# Reshaping a nanobody against a helix-turn-helix regulator

The starting design is a nanobody that sits mostly against the helices of its target, a helix-turn-helix transcriptional regulator from Agathobaculum. It uses all three binding loops, the CDRs, along with part of its framework. The structures and binding changes described here are a computational model's predictions, not observations.

Target sequence: MYGSKYKIIYPALEAWMRANRVSISRLAEMSGVSETTMQNYAYGRHDPRLSLCRRLVELTGIPFEELFNEK

Starting nanobody: DVQLQESGGGLVQAGGSLRLSCAASGSISSFYAMGWWRQAPGKEREFVARILIGINTYLADSVKGRFTISIDSAENTLALQMNRLKPEDTAVYYCFAFNGRSYWGQGTQVTVSS

Here is the predicted structure of the unmutated complex.
């Protein structure tokens, strides 16, 4: 089984992506960043820039504190 | 540049209905998403509803079952049908569009009297 290296660390984002059938590749395209950049944020390798966080809140409609909660 | 113009706001009694429309200056099919947000006095702007173009729709829990979001391709407009309105729905409603950048309309006032 995959370890945390390939797990989306934001449960609300993951749930939103599953419910809407949006892949990381598609989310990256919609957000105007590369797939690698989106993977780095989603898998917790890098923190997302505030501008990307804002765009994801606006796109998903999920409040920032819920969307980026790692628990 | 993208321009969004809302219409259909107004004063209505609780339990009533309103239909908001949002006209876009370019083809709606050029966006990844369109939707509605609202802002009540003294509160932060909050999500109401959105369409992922060609994929699905989503509504906030507070409006689910009462509001419906749709696109009229022939008129090139986004619509929000608001039924069984409550005083807590009182707010300025903003049309939102997203193509990698966010675009906002100027807002239309919805006032629901008890």
């Amino acid at each position: 089984m995959y370890g945390s290296k390939y797990k989306i660390i934001y449960p609300a984002l993951e749930a939103w992506m599953r419910a809407n059938r949006v892949s990381i590749s598609r989310l990256a395209e919609m957000s105007g960043v590369s797939e690698t950049t989106m993977q780095n944020y989603a898998y917790g390798r890098h923190d997302p820039r505030l501008s990307l966080c804002r765009r994801l809140v606006e796109l998903t409609g999920i409040p920032f504190e819920e969307l980026f909660n790692e628990k | 540049d993208v321009q969004l113009q809302e219409s259909g706001g107004g004063l209505v009694q609780a339990g009533g209905s309103l239909r908001l429309s949002c006209a876009a200056s370019g083809s709606i099919s050029s966006f990844y998403a369109m939707g509605w947000w609202r802002q009540a006095p003294g509160k932060e702007r909050e999500f109401v509803a959105r369409i992922l173009i060609g994929i699905n729709t989503y509504l906030a829990d507070s409006v689910k079952g009462r509001f419906t979001i749709s696109i009229d391709s022939a008129e090139n407009t986004l619509a929000l049908q608001m039924n069984r309105l409550k005083p807590e729905d009182t707010a300025v409603y903003y049309c939102f569009a997203f193509n990698g950048r966010s675009y906002w309309g100027q807002g239309t006032q919805v006032t629901v009297s008890s």

Residues are numbered sequentially along each chain, not by an antibody scheme. In CDR1, Tyr32 rests on the target's Glu29 and Met30, while CDR2 meets target Trp16 and Asn20. CDR3 reaches target Met30, Ser31, Arg55, Glu58 and Leu59, and the framework covers target Val57, Glu58 and Gly61. Every swap is made in the nanobody and compared with the best design so far.

1. What happens when Ser102 in CDR3 changes to Gly? The swap is predicted to weaken binding. Serine donates a hydrogen bond to target Glu58, which glycine has no side chain to make. The variant cannot be placed reliably, so that loss is only a plausible cause. Ser102 stays.

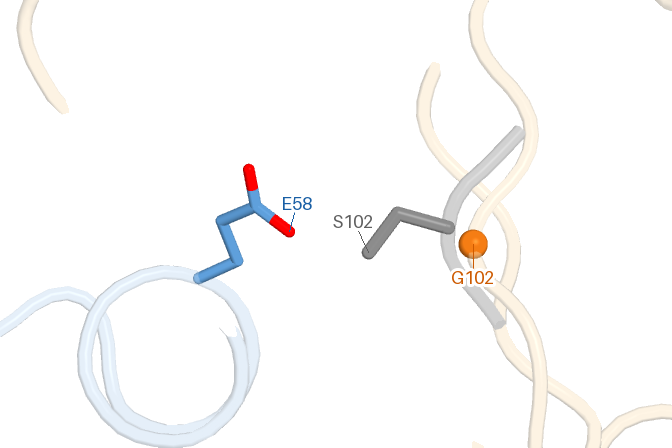
Ser102 to Gly, laid onto the earlier pose near target Glu58, with the old side chain gray, the new residue orange and the target blue. Here and below, any dashes link polar atoms that lie close in one sampled model; the description keeps to bonds found in a majority of the models.

2. How does Phe98 to Trp, also in CDR3, fare? The calculation favors it, and it is kept. Tryptophan gives up phenylalanine's contact with target Ser31 but still lies against Met30, Arg55 and Leu59. Its ring NH adds a hydrogen bond to the target's backbone at Arg55, which may account for the gain.

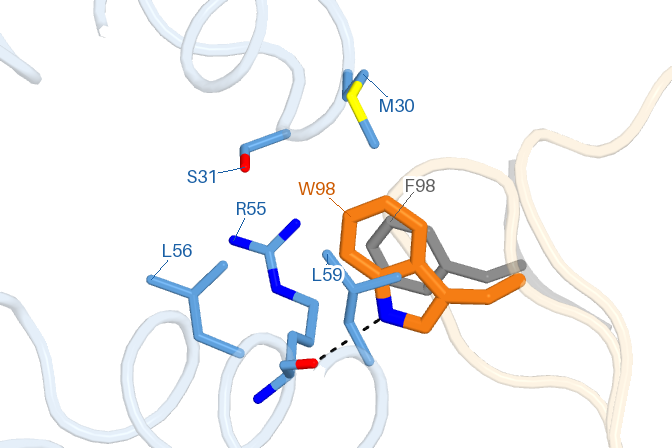
Phe98 to Trp beside target Met30, Ser31, Arg55, Leu56 and Leu59.

3. What about Phe96 to Leu, earlier in that loop? This is predicted to improve binding and is carried forward. Phenylalanine touches target Glu58 and Leu59, whereas leucine touches only Glu58. The nanobody's Arg50 also loses a hydrogen bond to the target's Leu59 backbone. These losses do not explain the gain, though a smaller side chain may fit more easily.

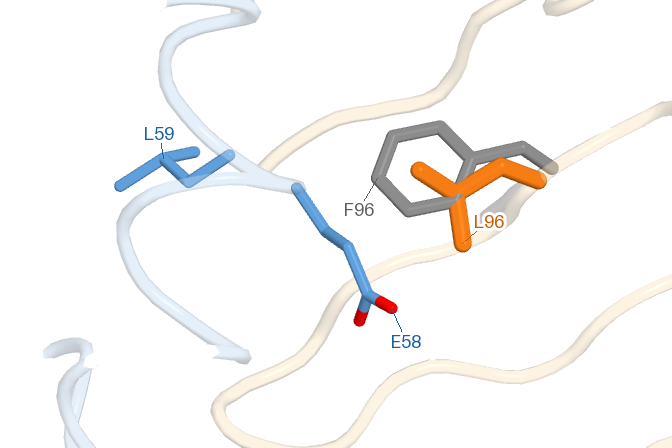
Phe96 to Leu beside target Glu58 and Leu59.

4. What comes of pairing Arg50 to Phe in CDR2 with Asn99 to Trp in CDR3? The pair is predicted to bind far worse and is dropped. Arg50 only grazes target Trp16, Asn20, Leu59 and Thr60 at this stage, and Asn99 only grazes target Met30. With two aromatic rings in their place, no dependable pose emerges, and neither swap can be singled out.

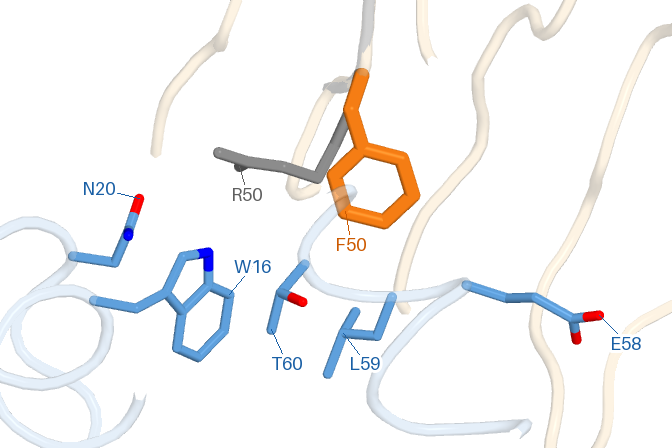
Arg50 to Phe, laid onto the earlier pose near target Trp16, Asn20, Glu58, Leu59 and Thr60.

5. Back in CDR3, what does Trp98 to Ile do? It is predicted to strengthen binding and joins the best design so far. Isoleucine keeps target Glu58 and Leu59 but gives up the packing on Met30 and Arg55, along with the backbone hydrogen bond. Elsewhere, the nanobody's Tyr32 gains packing and a hydrogen bond with target Glu29, and Arg50 recovers its bond to the target's Leu59 backbone. A compact side chain may let the other loops settle closer.

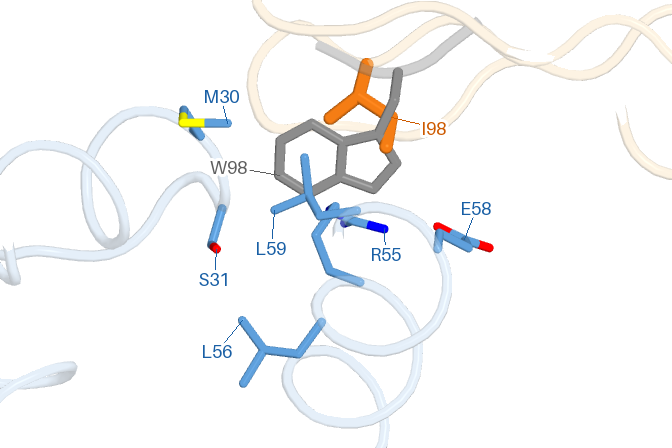
Trp98 to Ile beside target Met30, Ser31, Arg55, Leu56, Glu58 and Leu59.

6. And Ala33 to Phe in CDR1? Predicted binding is about the same, so alanine remains. Alanine scarcely reaches target Leu59, while the ring lies against both Glu58 and Leu59. However, the nanobody's Tyr32 loses contact with target Arg26, and Arg50 loses its bond to the target backbone. The gains and losses seem to cancel.

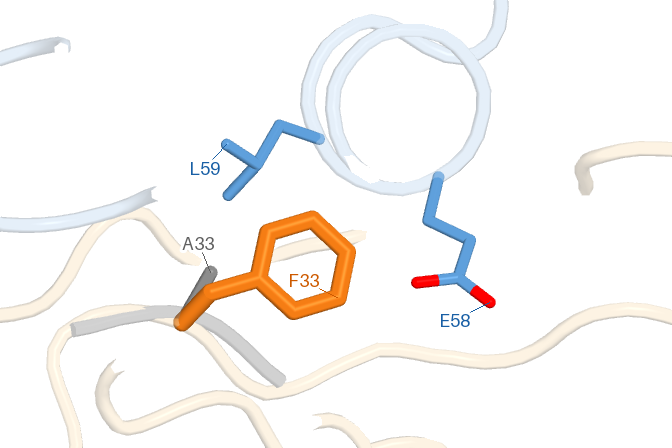
Ala33 to Phe beside target Glu58 and Leu59.

7. How does Ala33 to Arg in CDR1 combine with Gly100 to Ala in CDR3? The calculation strongly disfavors the pair, and both are discarded. Ala33 sits at the edge of target Leu59, and Gly100 uses its backbone to hydrogen-bond with target Arg55 and the Met30 backbone. A long charged side chain could crowd the first site, or a methyl group could strain the second. Without a trustworthy pose, both ideas remain guesses.

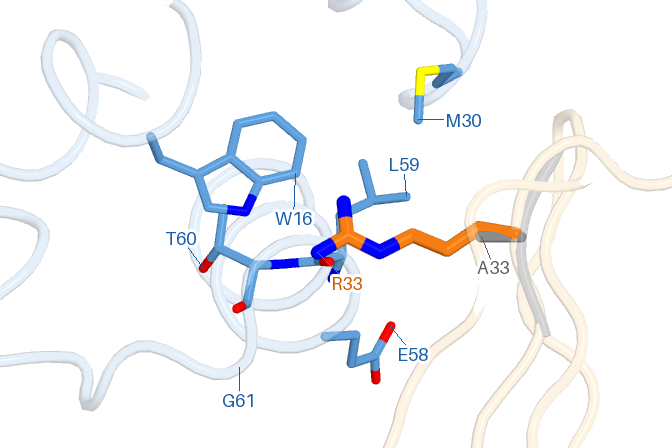
Ala33 to Arg, laid onto the earlier pose near target Trp16, Met30, Glu58, Leu59, Thr60 and Gly61.

8. What follows from Arg50 to Val in CDR2? It is predicted to impair binding severely and is not kept. Arginine hydrogen-bonds to the target's Leu59 backbone, while valine hardly touches that residue, and the pose shifts. A nonpolar side chain probably suits this spot poorly, although the bond alone cannot be the whole story, since rounds 3 and 6 lose it with no net penalty.

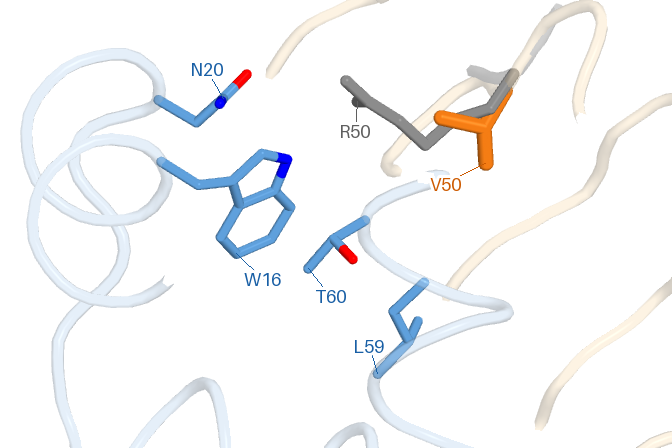
Arg50 to Val beside target Trp16, Asn20, Leu59 and Thr60.

9. Where does Asn99 to Tyr in CDR3 lead? This variant is predicted to bind far worse, so Asn99 stays. Asparagine brushes target Met30, but tyrosine finds no stable contact. The nanobody also loses Gly100's backbone bond to target Met30 and Trp37's contact with target Gly61. The ring may disturb the loop's shape, which would also fit round 4.

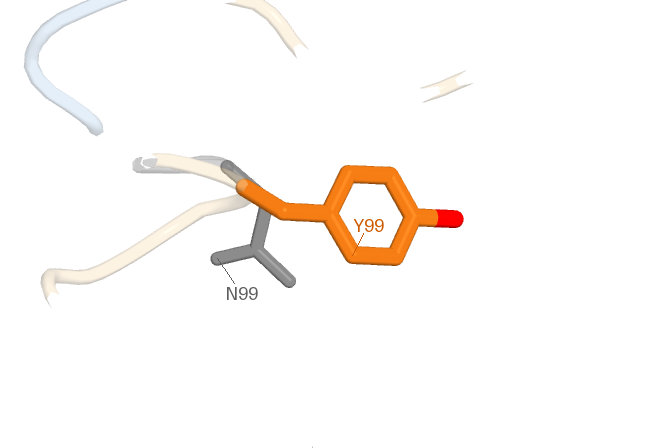
Asn99 to Tyr, with no target residue close enough to be drawn.

10. What is the effect of Tyr32 to Phe in CDR1? The calculation sees little difference, and tyrosine is retained. Both rings rest on target Arg26, Glu29 and Met30, and only the hydroxyl's hydrogen bond to Glu29 disappears. The ring appears to do most of the work.

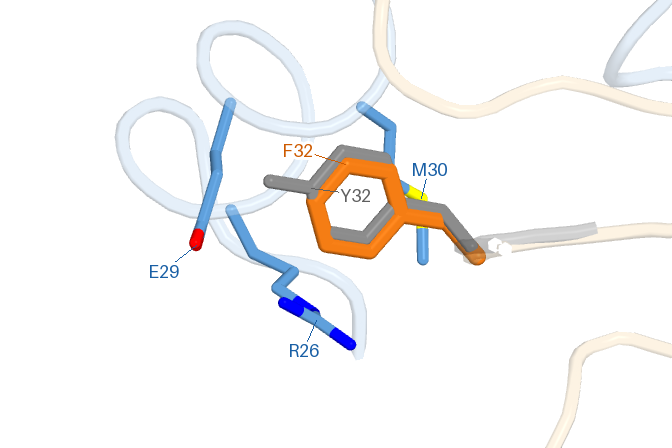
Tyr32 to Phe beside target Arg26, Glu29 and Met30.

11. How does Leu52 to Ile in CDR2 turn out? It is disfavored by the calculation, so leucine stays. Both isomers lie against target Trp16 and Asn20, and the contacts leave the result unexplained. Isoleucine branches closer to the backbone, which may make it a poorer fit.

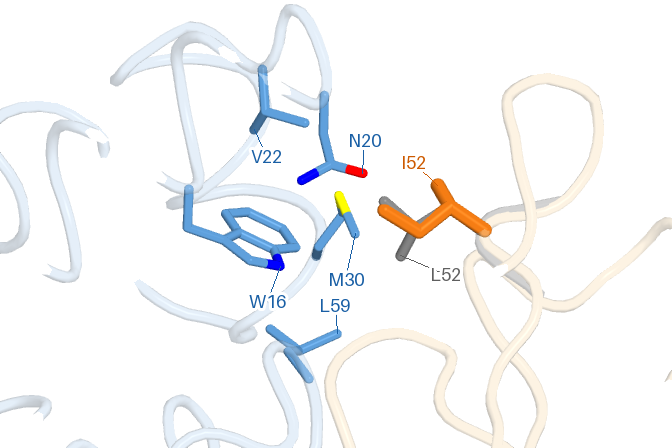
Leu52 to Ile beside target Trp16, Asn20, Val22, Met30 and Leu59.

12. What does Arg50 to Asn bring to CDR2? The swap is predicted to improve binding and is adopted. Asparagine keeps the hydrogen bond to the target's Leu59 backbone, and the nanobody's Ile55 now rests on target Asn20. Unlike valine, the short amide can donate that bond, and it may let the loop approach more closely than arginine does.

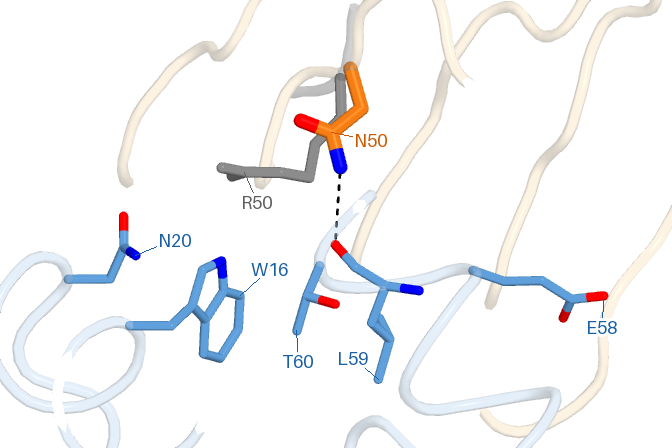
Arg50 to Asn beside target Trp16, Asn20, Glu58, Leu59 and Thr60.

13. What happens with Arg101 to Lys in CDR3? Predicted binding is essentially unchanged, and arginine remains. Each side chain only skims target Arg55, so trading one positive charge for another at the fringe probably matters little.

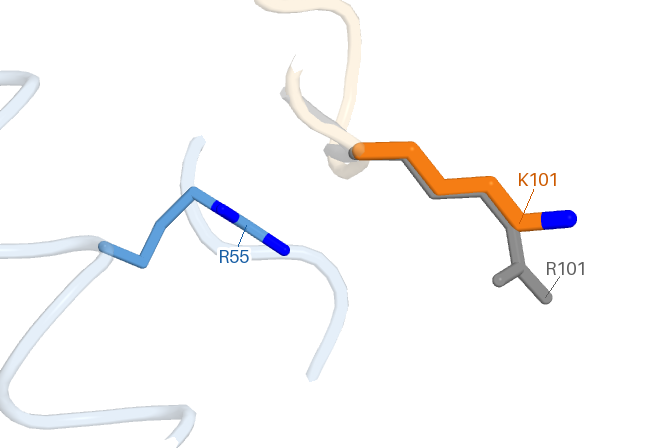
Arg101 to Lys beside target Arg55.

14. How do Asn56 to Ser and Tyr58 to Lys fare together in CDR2? The pair is predicted to bind better, and both are kept. Serine preserves asparagine's hydrogen bond to target Asn20. Lysine gives up tyrosine's packing and hydrogen bond there and instead bonds to the target's Thr60 backbone. Its amine is a good partner for a backbone carbonyl, but the credit cannot be divided between the swaps.

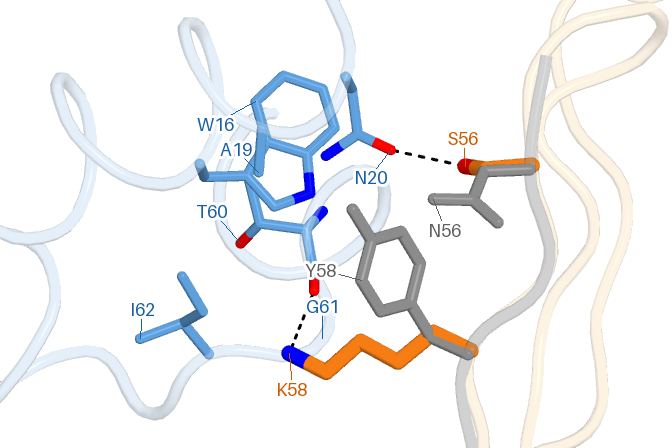
Asn56 to Ser and Tyr58 to Lys beside target Trp16, Ala19, Asn20, Thr60, Gly61 and Ile62.

15. What about Ser102 to Asn in CDR3? The calculation rates it about level, so serine stays. Serine now hydrogen-bonds to target Arg55 and Glu58, while asparagine holds only Glu58. The nanobody's Ile98 also loses contact with those two target residues, and Gly100 loses its bond to target Met30. Why this costs so little is unclear, though the Glu58 bond, which glycine cannot make, may matter most.

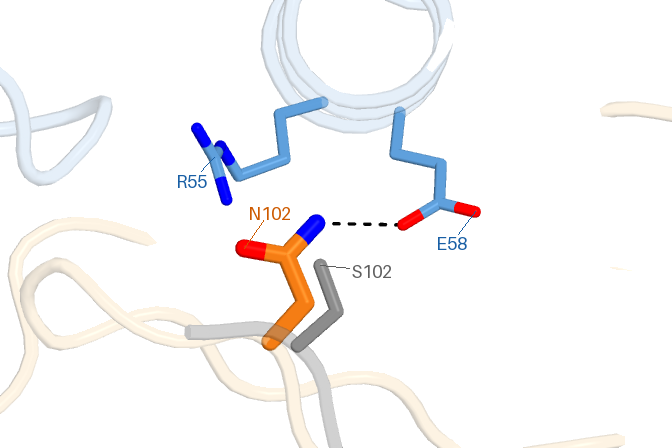
Ser102 to Asn beside target Arg55 and Glu58.

16. What results from Ile98 to Pro with Gly100 to Asn, both in CDR3? Together they are predicted to weaken binding sharply and are set aside. Proline keeps target Glu58 and Leu59 but loses Arg55. Asn100 retains the backbone bond to target Arg55 but not the one to Met30, and the nanobody's Trp104 leaves target Glu58. Adding a rigid proline and removing a flexible glycine could each reshape the loop.

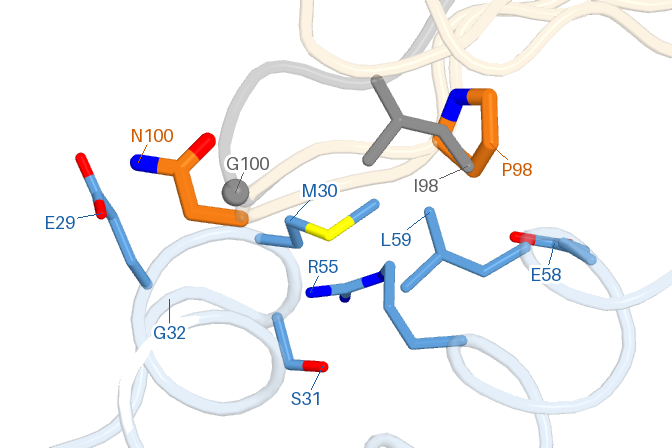
Ile98 to Pro and Gly100 to Asn beside target Glu29, Met30, Ser31, Gly32, Arg55, Glu58 and Leu59.

The best design overall comes from round 14 and carries Arg50 to Asn, Asn56 to Ser, Tyr58 to Lys, Phe96 to Leu and Phe98 to Ile. It is predicted to bind far better than the start, with a confidently modelled interface.

Final nanobody: DVQLQESGGGLVQAGGSLRLSCAASGSISSFYAMGWWRQAPGKEREFVANILIGISTKLADSVKGRFTISIDSAENTLALQMNRLKPEDTAVYYCLAINGRSYWGQGTQVTVSS

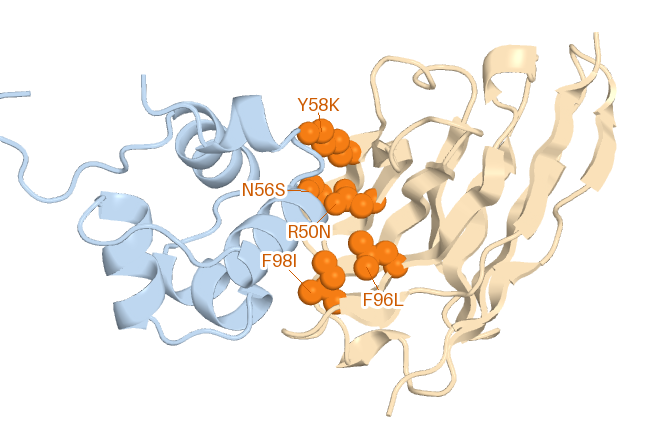
The final complex, with the target pale blue, the nanobody pale orange and the side chains that differ from the start as orange spheres.

So what does this target want? Along its helix bearing Arg55, Glu58 and Leu59, the predictions favor compact hydrophobic side chains, Leu96 and Ile98, and a small polar residue at nanobody position 102 that can bond to target Glu58. The nanobody's Gly100 ties the loop to target Met30 and Arg55, while framework Trp37, Phe47 and Trp104 cover target Val57, Glu58 and Gly61.

The predictions also favor hydrogen-bond donors facing the target's backbone: Asn50 for target Leu59, and Lys58, tested only alongside Ser56, for target Thr60. Around target Trp16 and Asn20, the nanobody supplies Leu52 and Ile55 for packing and Ser56 for a hydrogen bond. At nanobody position 32, either aromatic ring tried serves against target Glu29 and Met30.

In the nanobody, the calculations argue against a nonpolar residue at 50, a bulky ring at 99, isoleucine at 52 and glycine at 102. Replacing Gly100 also looks risky, though it is only ever tried together with another swap.